The target is an exo-alpha-sialidase from Methylophilaceae, possibly just one domain of it, and the starting design is a 93-residue minibinder.

Target sequence: MLLAAIPAHAQDCPAALRAEARDASGVVYQFWPVRLANEVQDLVMASPAAPDQIRRVTYGGSREAGCHFQALAMAHGGDWGWHLAWSSARGVFYARMDGAAWVSSPPKRFSRNSAKQIEFSLDGPLQLRWQEEGAAETRSVSSEDEGRNWSEPLALPGN

Starting design: MLTKEEKKKKFLEIIRLARELIDKDENVEVYQIEEDDSFITIIPIPSLGLTLIQYGNKNDDDYEIKYKGRTFKSESLSDEDIEFLLSVLEKNL

The binder meets the target with its first helix and a four-stranded sheet. The helix lies against the target's Arg56, Tyr59, Ala101 and Val103. The sheet reaches the target's Phe93 and the stretch from Ser104 to Pro107, and its acidic side chains pair with target arginines. Every structure, gain, loss and tie described here is computed rather than measured.

Each mutant is built on the best design so far, called the parent, and compared with it. Mutations always refer to the binder.

## Mutant 1: Glu34Ala/Tyr63Trp

Against the parent, Glu34Ala/Tyr63Trp computes as negative for binding. Glu34, on strand 1, had salt bridges to the target's Arg109 and Arg112, which alanine cannot make. Tyr63, on strand 4, rested on the target's Val103 and hydrogen-bonded to the backbone of Ser104, and tryptophan lacks its hydroxyl. The mutant has no reliable placement, and either change could be responsible.

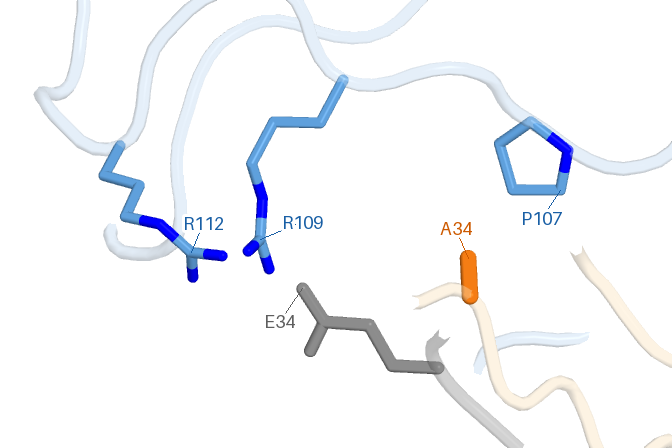
Glu34Ala overlaid on the parent's pose near the target's Pro107, Arg109 and Arg112, with the old side chain gray, the new one orange and target residues blue. Each close-up shows one of several predicted models, with close polar atoms joined by dashes; some don't hold up in repeat predictions, and the text doesn't count them.

## Mutant 2: Glu34Gln/Gly56Tyr

With Glu34Gln/Gly56Tyr, predicted affinity falls. Glutamine keeps the shape of Glu34 but drops the charge that suits the target's arginines. Gly56, on strand 3, only grazed the target's Pro106, and a tyrosine ring may not fit there. The pose is uncertain, so both explanations remain inferences.

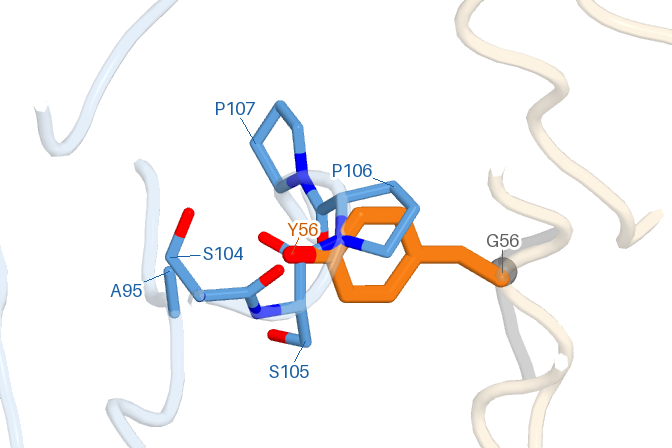
Gly56Tyr overlaid on the parent's pose, with the target's Ala95 and Ser104 through Pro107.

## Mutant 3: Glu29Val/Asp60Glu

Relative to the parent, Glu29Val/Asp60Glu gives a roughly equivalent predicted binder. Glu29 on strand 1 loses its salt bridge to the target's Arg63, and Asp60 on strand 4 loses its own to Arg148. Neither replacement finds a lasting partner, which suggests these pairings contribute little. The parent stays.

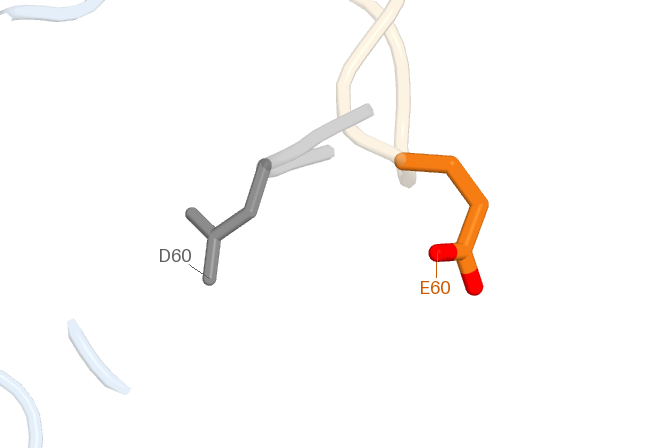
Asp60Glu, with the old binder overlaid on the new pose and no target residue near enough to draw.

## Mutant 4: Asp61Glu/Asp62Gly

Once Asp61Glu/Asp62Gly is introduced, the modelled interaction strengthens greatly. Neither strand 4 aspartate had a steady partner. Glu61, one carbon longer, now forms a salt bridge with the target's Lys108, while Gly62 brushes Pro106.

Elsewhere, the binder's Ile22 and Val30 gain packing on the target's Tyr59 and Gly61 respectively. The binder's Arg19 and Tyr63 leave the target's Val103, and its Gln54 loses a hydrogen bond to the target's Ser104. Longer reach at 61 and less bulk and charge at 62 could both help. The pair is carried forward.

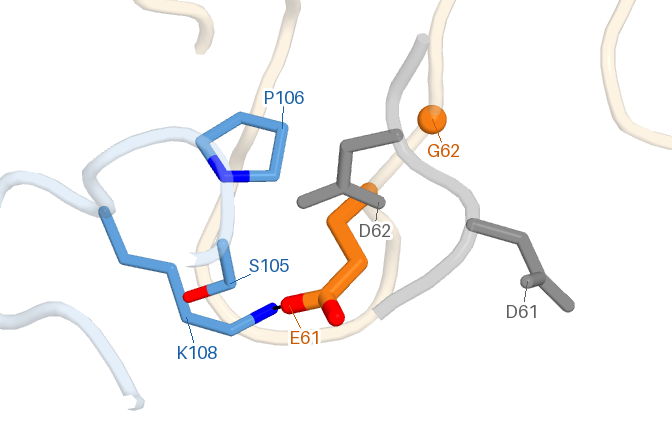
Asp61Glu/Asp62Gly, with the old binder overlaid on the new pose beside the target's Ser105, Pro106 and Lys108.

## Mutant 5: Val30Met/Gln32His

The predicted effect of Val30Met/Gln32His is a large impairment. On strand 1, Val30 sat against the target's Gly61, while Gln32 lay on Gly60 and hydrogen-bonded to Arg90. Packing on glycines means approaching the backbone closely, which a longer methionine or rigid histidine might disturb. No dependable pose emerges to check this.

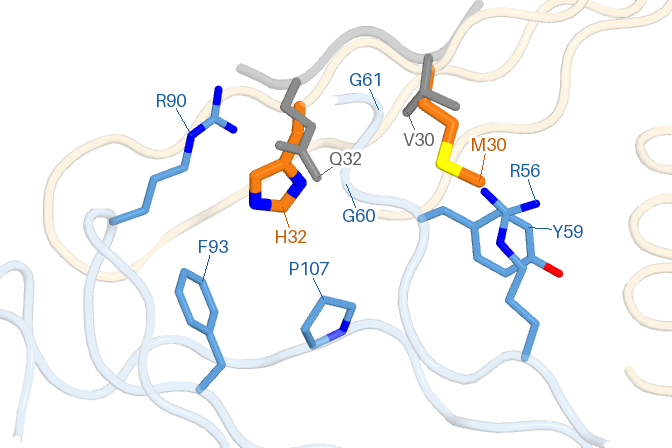
Val30Met/Gln32His overlaid on the parent's pose, with target residues including Tyr59, Gly60, Gly61 and Arg90.

## Mutant 6: Glu26Pro/Ile43Val

Computed against the parent, Glu26Pro/Ile43Val is strongly negative for binding. Loop position 26 only skims the target's Asn38 before and after. On strand 2, Ile43 packed against the target's Tyr59, and the shorter valine loses that contact. The binder's Val30 also leaves the target's Gly61. Lost packing is a plausible cause, though proline could also strain the loop.

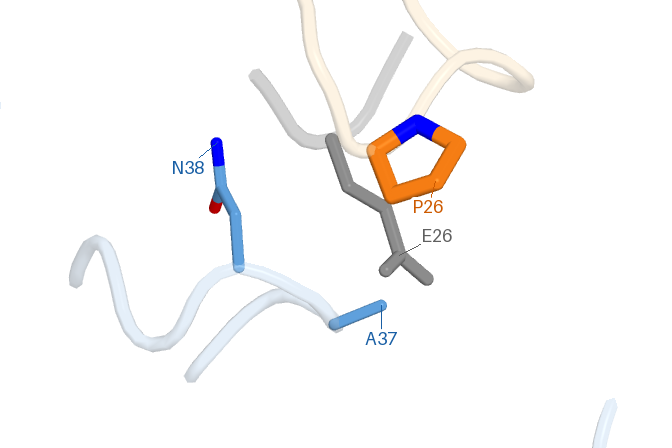
Glu26Pro beside the target's Ala37 and Asn38.

## Mutant 7: Ile43Met

Ile43Met modifies the binder alone, and predicted affinity falls sharply. Methionine still packs on the target's Tyr59, but the pose shifts. The binder's Arg16 leaves the target's Val103, and its Arg19 trades a hydrogen bond with the target's Ser104 backbone for bonds to Arg56 and Tyr59. Hydrophobicity is apparently not enough here: isoleucine's branched shape may set how the binder sits.

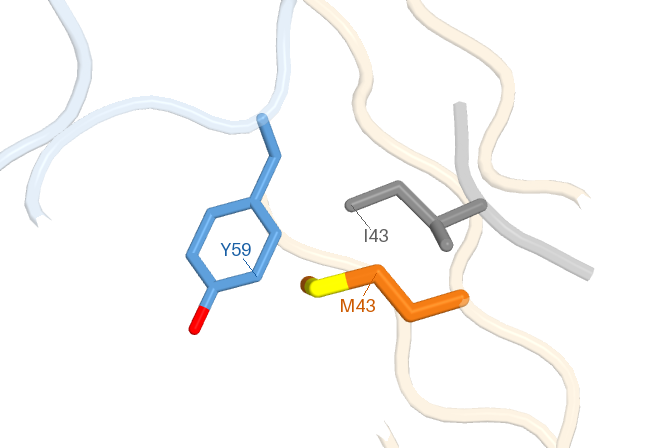
Ile43Met beside the target's Tyr59.

## Mutant 8: Asp23Asn/Ile43Val

Asp23Asn/Ile43Val makes a much poorer predicted binder than the parent, with no trustworthy pose. Asp23, on the first helix, had a salt bridge to the target's Arg56 and a hydrogen bond to Tyr59. Asparagine removes the charge, while valine again shortens the binder's position 43. The cost of Asp23Asn itself cannot be separated out.

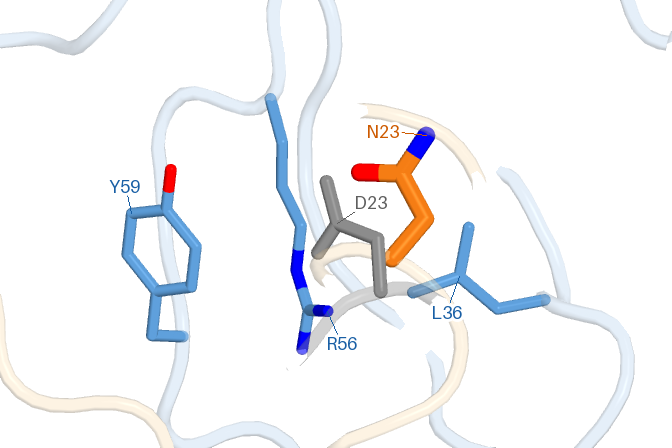
Asp23Asn with the target's Leu36, Arg56 and Tyr59.

## Mutant 9: Pro44Arg/Gly56Ala

Once Pro44Arg/Gly56Ala is in place, the modelled interaction strengthens. Position 44, on strand 2, has no steady target contact either way. Ala56 packs on the target's Pro106 and Lys108, where glycine made only glancing contact. The added methyl probably fills a small gap, although replacing a strand proline could also help the fold.

The gain comes despite the binder's Asp23 losing its hydrogen bond to the target's Tyr59, and Glu29 its salt bridge to the target's Arg63. This mutant becomes the parent.

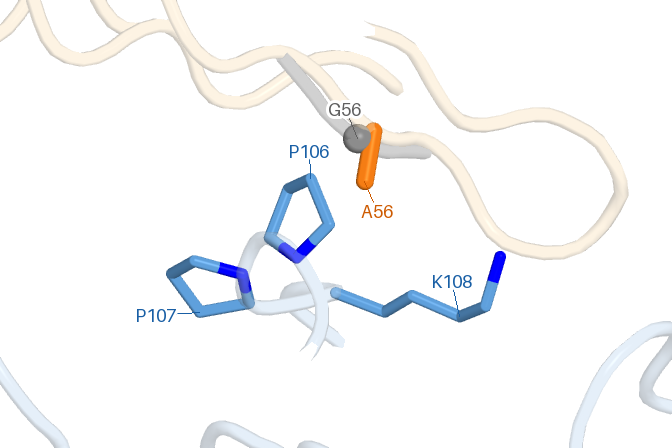
Gly56Ala with the target's Pro106, Pro107 and Lys108.

## Mutant 10: Arg16Tyr/Ala56Ile

For Arg16Tyr/Ala56Ile, the prediction is a large impairment, and the binder cannot be placed with confidence. Helix residue Arg16 packed on the target's Val103, and tyrosine is much less flexible. Isoleucine may overfill the space Ala56 occupied against the target's Pro106 and Lys108. That would fit the earlier tyrosine at 56, but neither bulky residue was tested alone.

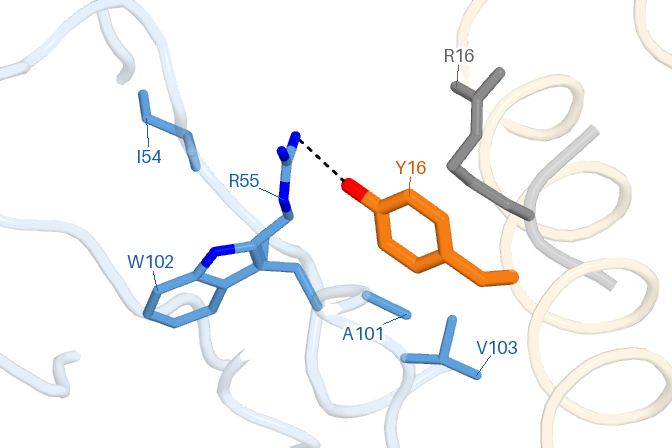
Arg16Tyr with the target's Ile54, Arg55, Ala101, Trp102 and Val103.

## Mutant 11: Glu90Lys

Glu90Lys computes as essentially flat for binding. This position on the second helix has no lasting target contact with either charge, which likely explains the tie. It is not kept.

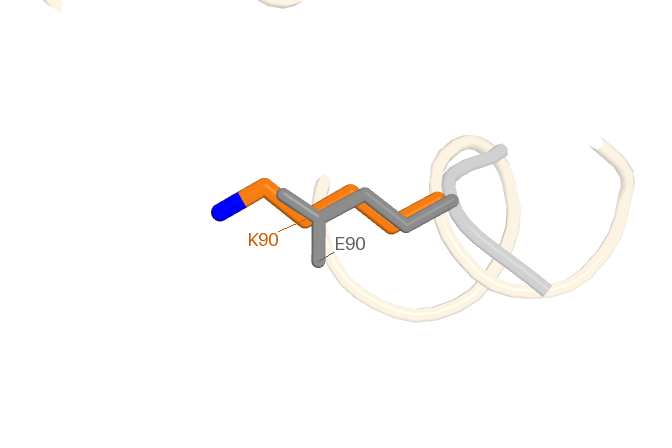
Glu90Lys, with no target residue close enough to draw.

## Mutant 12: Gln32Tyr/Asp36Trp

With Gln32Tyr/Asp36Trp, expected affinity drops. Tyr32 still packs on the target's Gly60 and Arg90, but hydrogen-bonds to the Gly60 backbone instead of Arg90. In the following loop, Trp36 makes a backbone hydrogen bond to the target's Arg112, which Asp36 only brushed. The contacts do not clearly explain the loss, though removing an acid near arginines may matter.

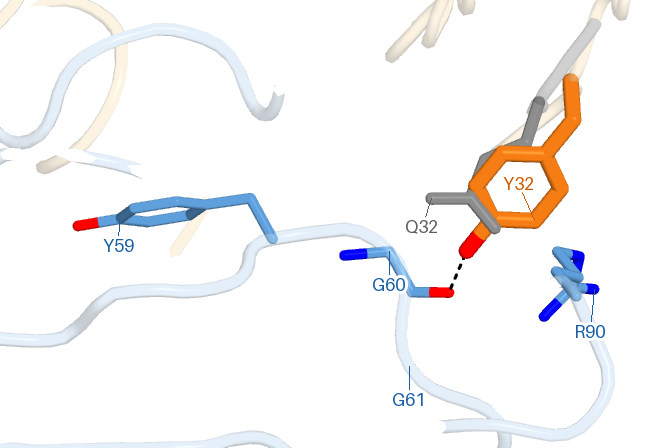
Gln32Tyr with the target's Tyr59, Gly60, Gly61 and Arg90.

## Mutant 13: Val28Pro

Relative to the parent, Val28Pro makes a better predicted binder. This loop residue hardly meets the target, grazing Arg63 as valine and Asn38 as proline. Its binder neighbour Asn27, however, gains a hydrogen bond to the target's Arg63. Proline restricts the backbone and may hold the loop in a helpful shape. It joins the parent.

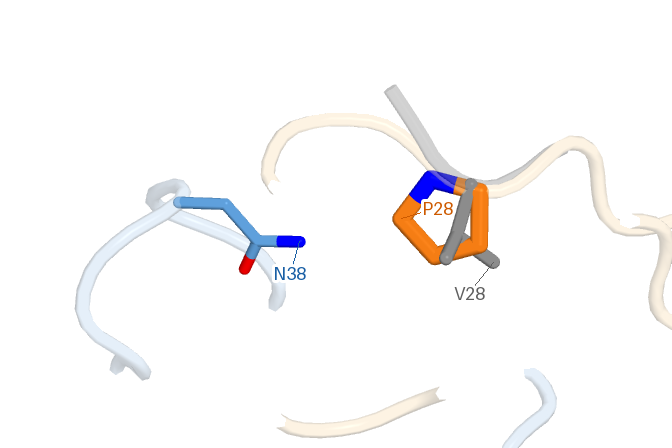
Val28Pro beside the target's Asn38.

## Mutant 14: Phe39Gln/Lys58Glu

Once Phe39Gln/Lys58Glu is introduced, the modelled interaction weakens. Phe39, on strand 2, nestled among the target's Arg90, Phe93, Pro107 and Arg109, and glutamine keeps only Phe93. Loop residue Lys58 packed on the target's Phe110 and shared a backbone hydrogen bond with Trp150. Glutamate loses both and sits near the like-charged target Glu152. The binder's Gln32 also loses its hydrogen bond to the target's Arg90. Either mutation could account for the decline.

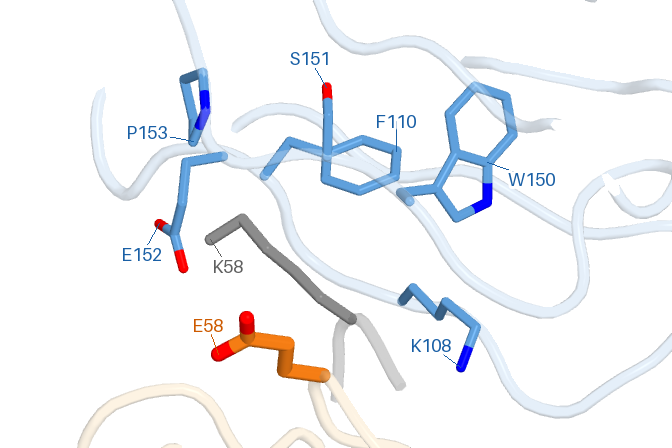
Lys58Glu with target residues including Phe110, Trp150 and Glu152.

## Mutant 15: Tyr55Ile

Tyr55Ile is a probable wash for predicted binding. Both side chains at this strand 3 position make only faint contact with the target's Pro106. The binder's Phe39 slips off the target's Arg90 at no evident cost, and the parent is unchanged.

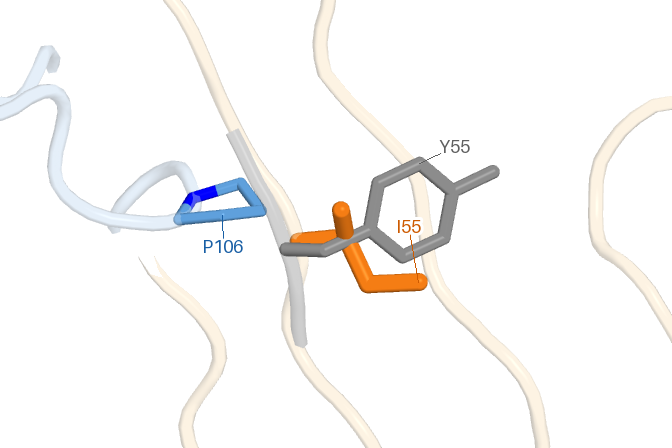
Tyr55Ile beside the target's Pro106.

## Mutant 16: Asp36Thr/Phe39Val

Against the parent, Asp36Thr/Phe39Val computes as negative for binding. Thr36 loses the backbone hydrogen bond that Asp36 now makes to the target's Arg112. Val39 keeps the target's Phe93 and Arg109 but misses Arg90 and Pro107, and the binder's Gln32 also lets go of Arg90. As with glutamine, a smaller residue at 39 seems to underfill the site, though again it comes with another mutation.

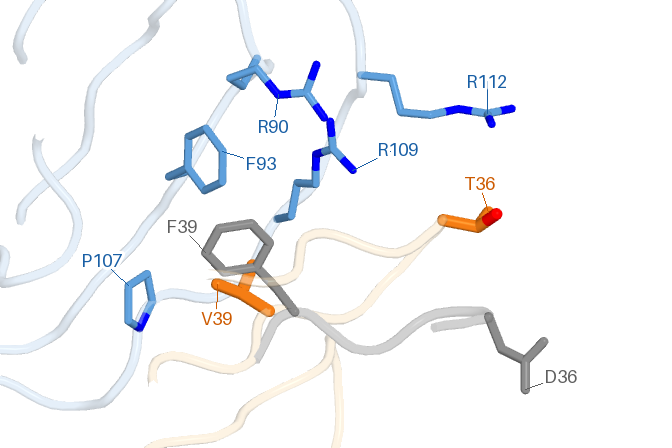
Asp36Thr/Phe39Val with the target's Arg90, Phe93, Pro107, Arg109 and Arg112.

## Mutant 17: Lys58Met

With Lys58Met, predicted affinity holds about steady. Methionine preserves the packing on the target's Phe110 and the backbone bond to Trp150, and adds packing on Trp150. The binder's Phe39 again leaves the target's Arg90. Lysine's hydrocarbon stretch seems to matter more here than its positive charge. The parent stays.

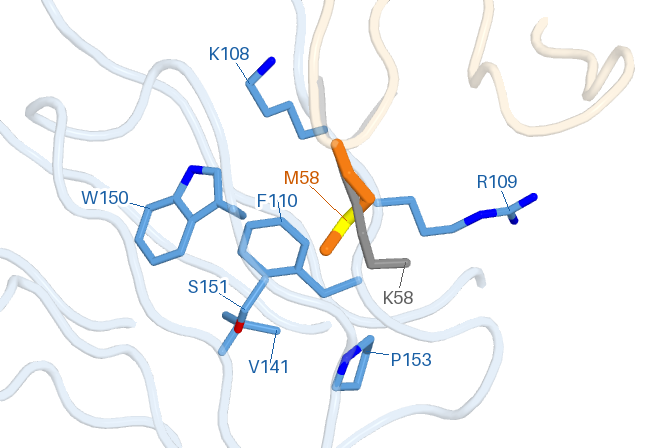
Lys58Met with target residues including Lys108, Phe110 and Trp150.

## Mutant 18: Arg19Ala/Gly62Pro

Arg19Ala/Gly62Pro gives a far poorer predicted binder, with no settled pose. Helix residue Arg19 lay on the target's Tyr59 and hydrogen-bonded to Ser104, roles that alanine is too short to fill. Gly62 only brushed the target's Pro106, but proline could distort strand 4 beside the binder's Glu61. Both may contribute.

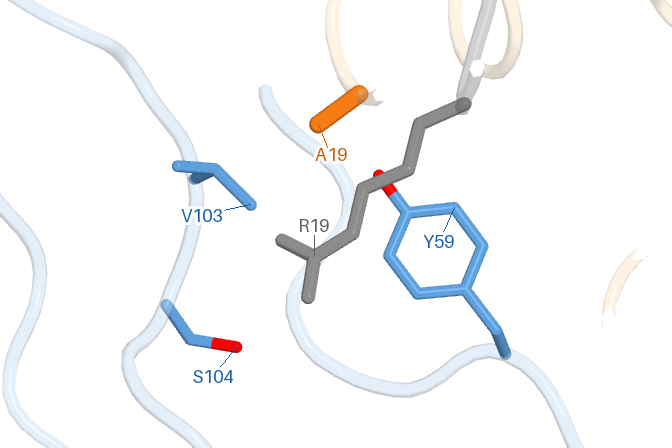
Arg19Ala with the target's Tyr59, Val103 and Ser104.

## The final design and what the target wants

The best design is mutant 13, carrying Val28Pro/Pro44Arg/Gly56Ala/Asp61Glu/Asp62Gly. It is predicted to bind far better than the start, with a confidently modelled interface.

Final design: MLTKEEKKKKFLEIIRLARELIDKDENPEVYQIEEDDSFITIIRIPSLGLTLIQYANKNDEGYEIKYKGRTFKSESLSDEDIEFLLSVLEKNL

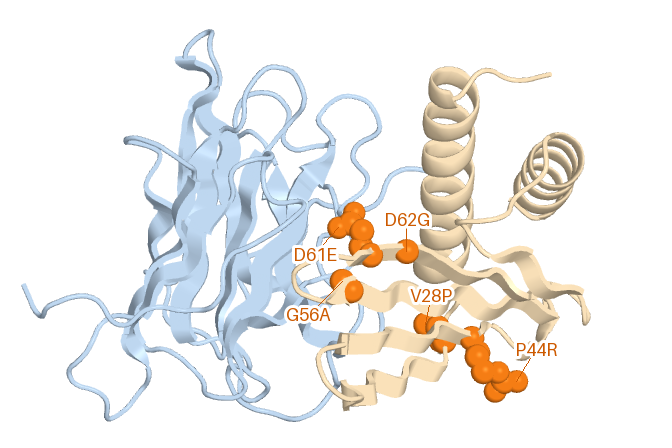
The final complex, with the target pale blue, the binder pale orange and side chains that differ from the start as orange spheres.

The predictions favor closely fitted packing. The clearest case is isoleucine at binder position 43, against the target's Tyr59. Evidence from paired mutations also points to phenylalanine at binder position 39 by the target's Phe93 and Pro107, and to a small alanine at 56 against the target's Pro106 and Lys108. Binder position 58 accepts a long lysine or methionine on the target's Phe110.

Around that packing, the models favor acids that reach the target's basic residues: Glu61 for Lys108 and Arg96, Glu34 for Arg90, Arg109 and Arg112, and perhaps Asp23 for Arg56. The binder's Arg19 and Gln32 supply hydrogen bonds to the target's Ser104 and Arg90 respectively, while its Pro28 and Gly62 may serve mainly to shape the backbone.

The predictions argue against reshaping binder position 43 and, more tentatively, against bulk at 56, shrinking 19 or 39, neutralizing 34, or placing an acid at 58 near the target's Glu152.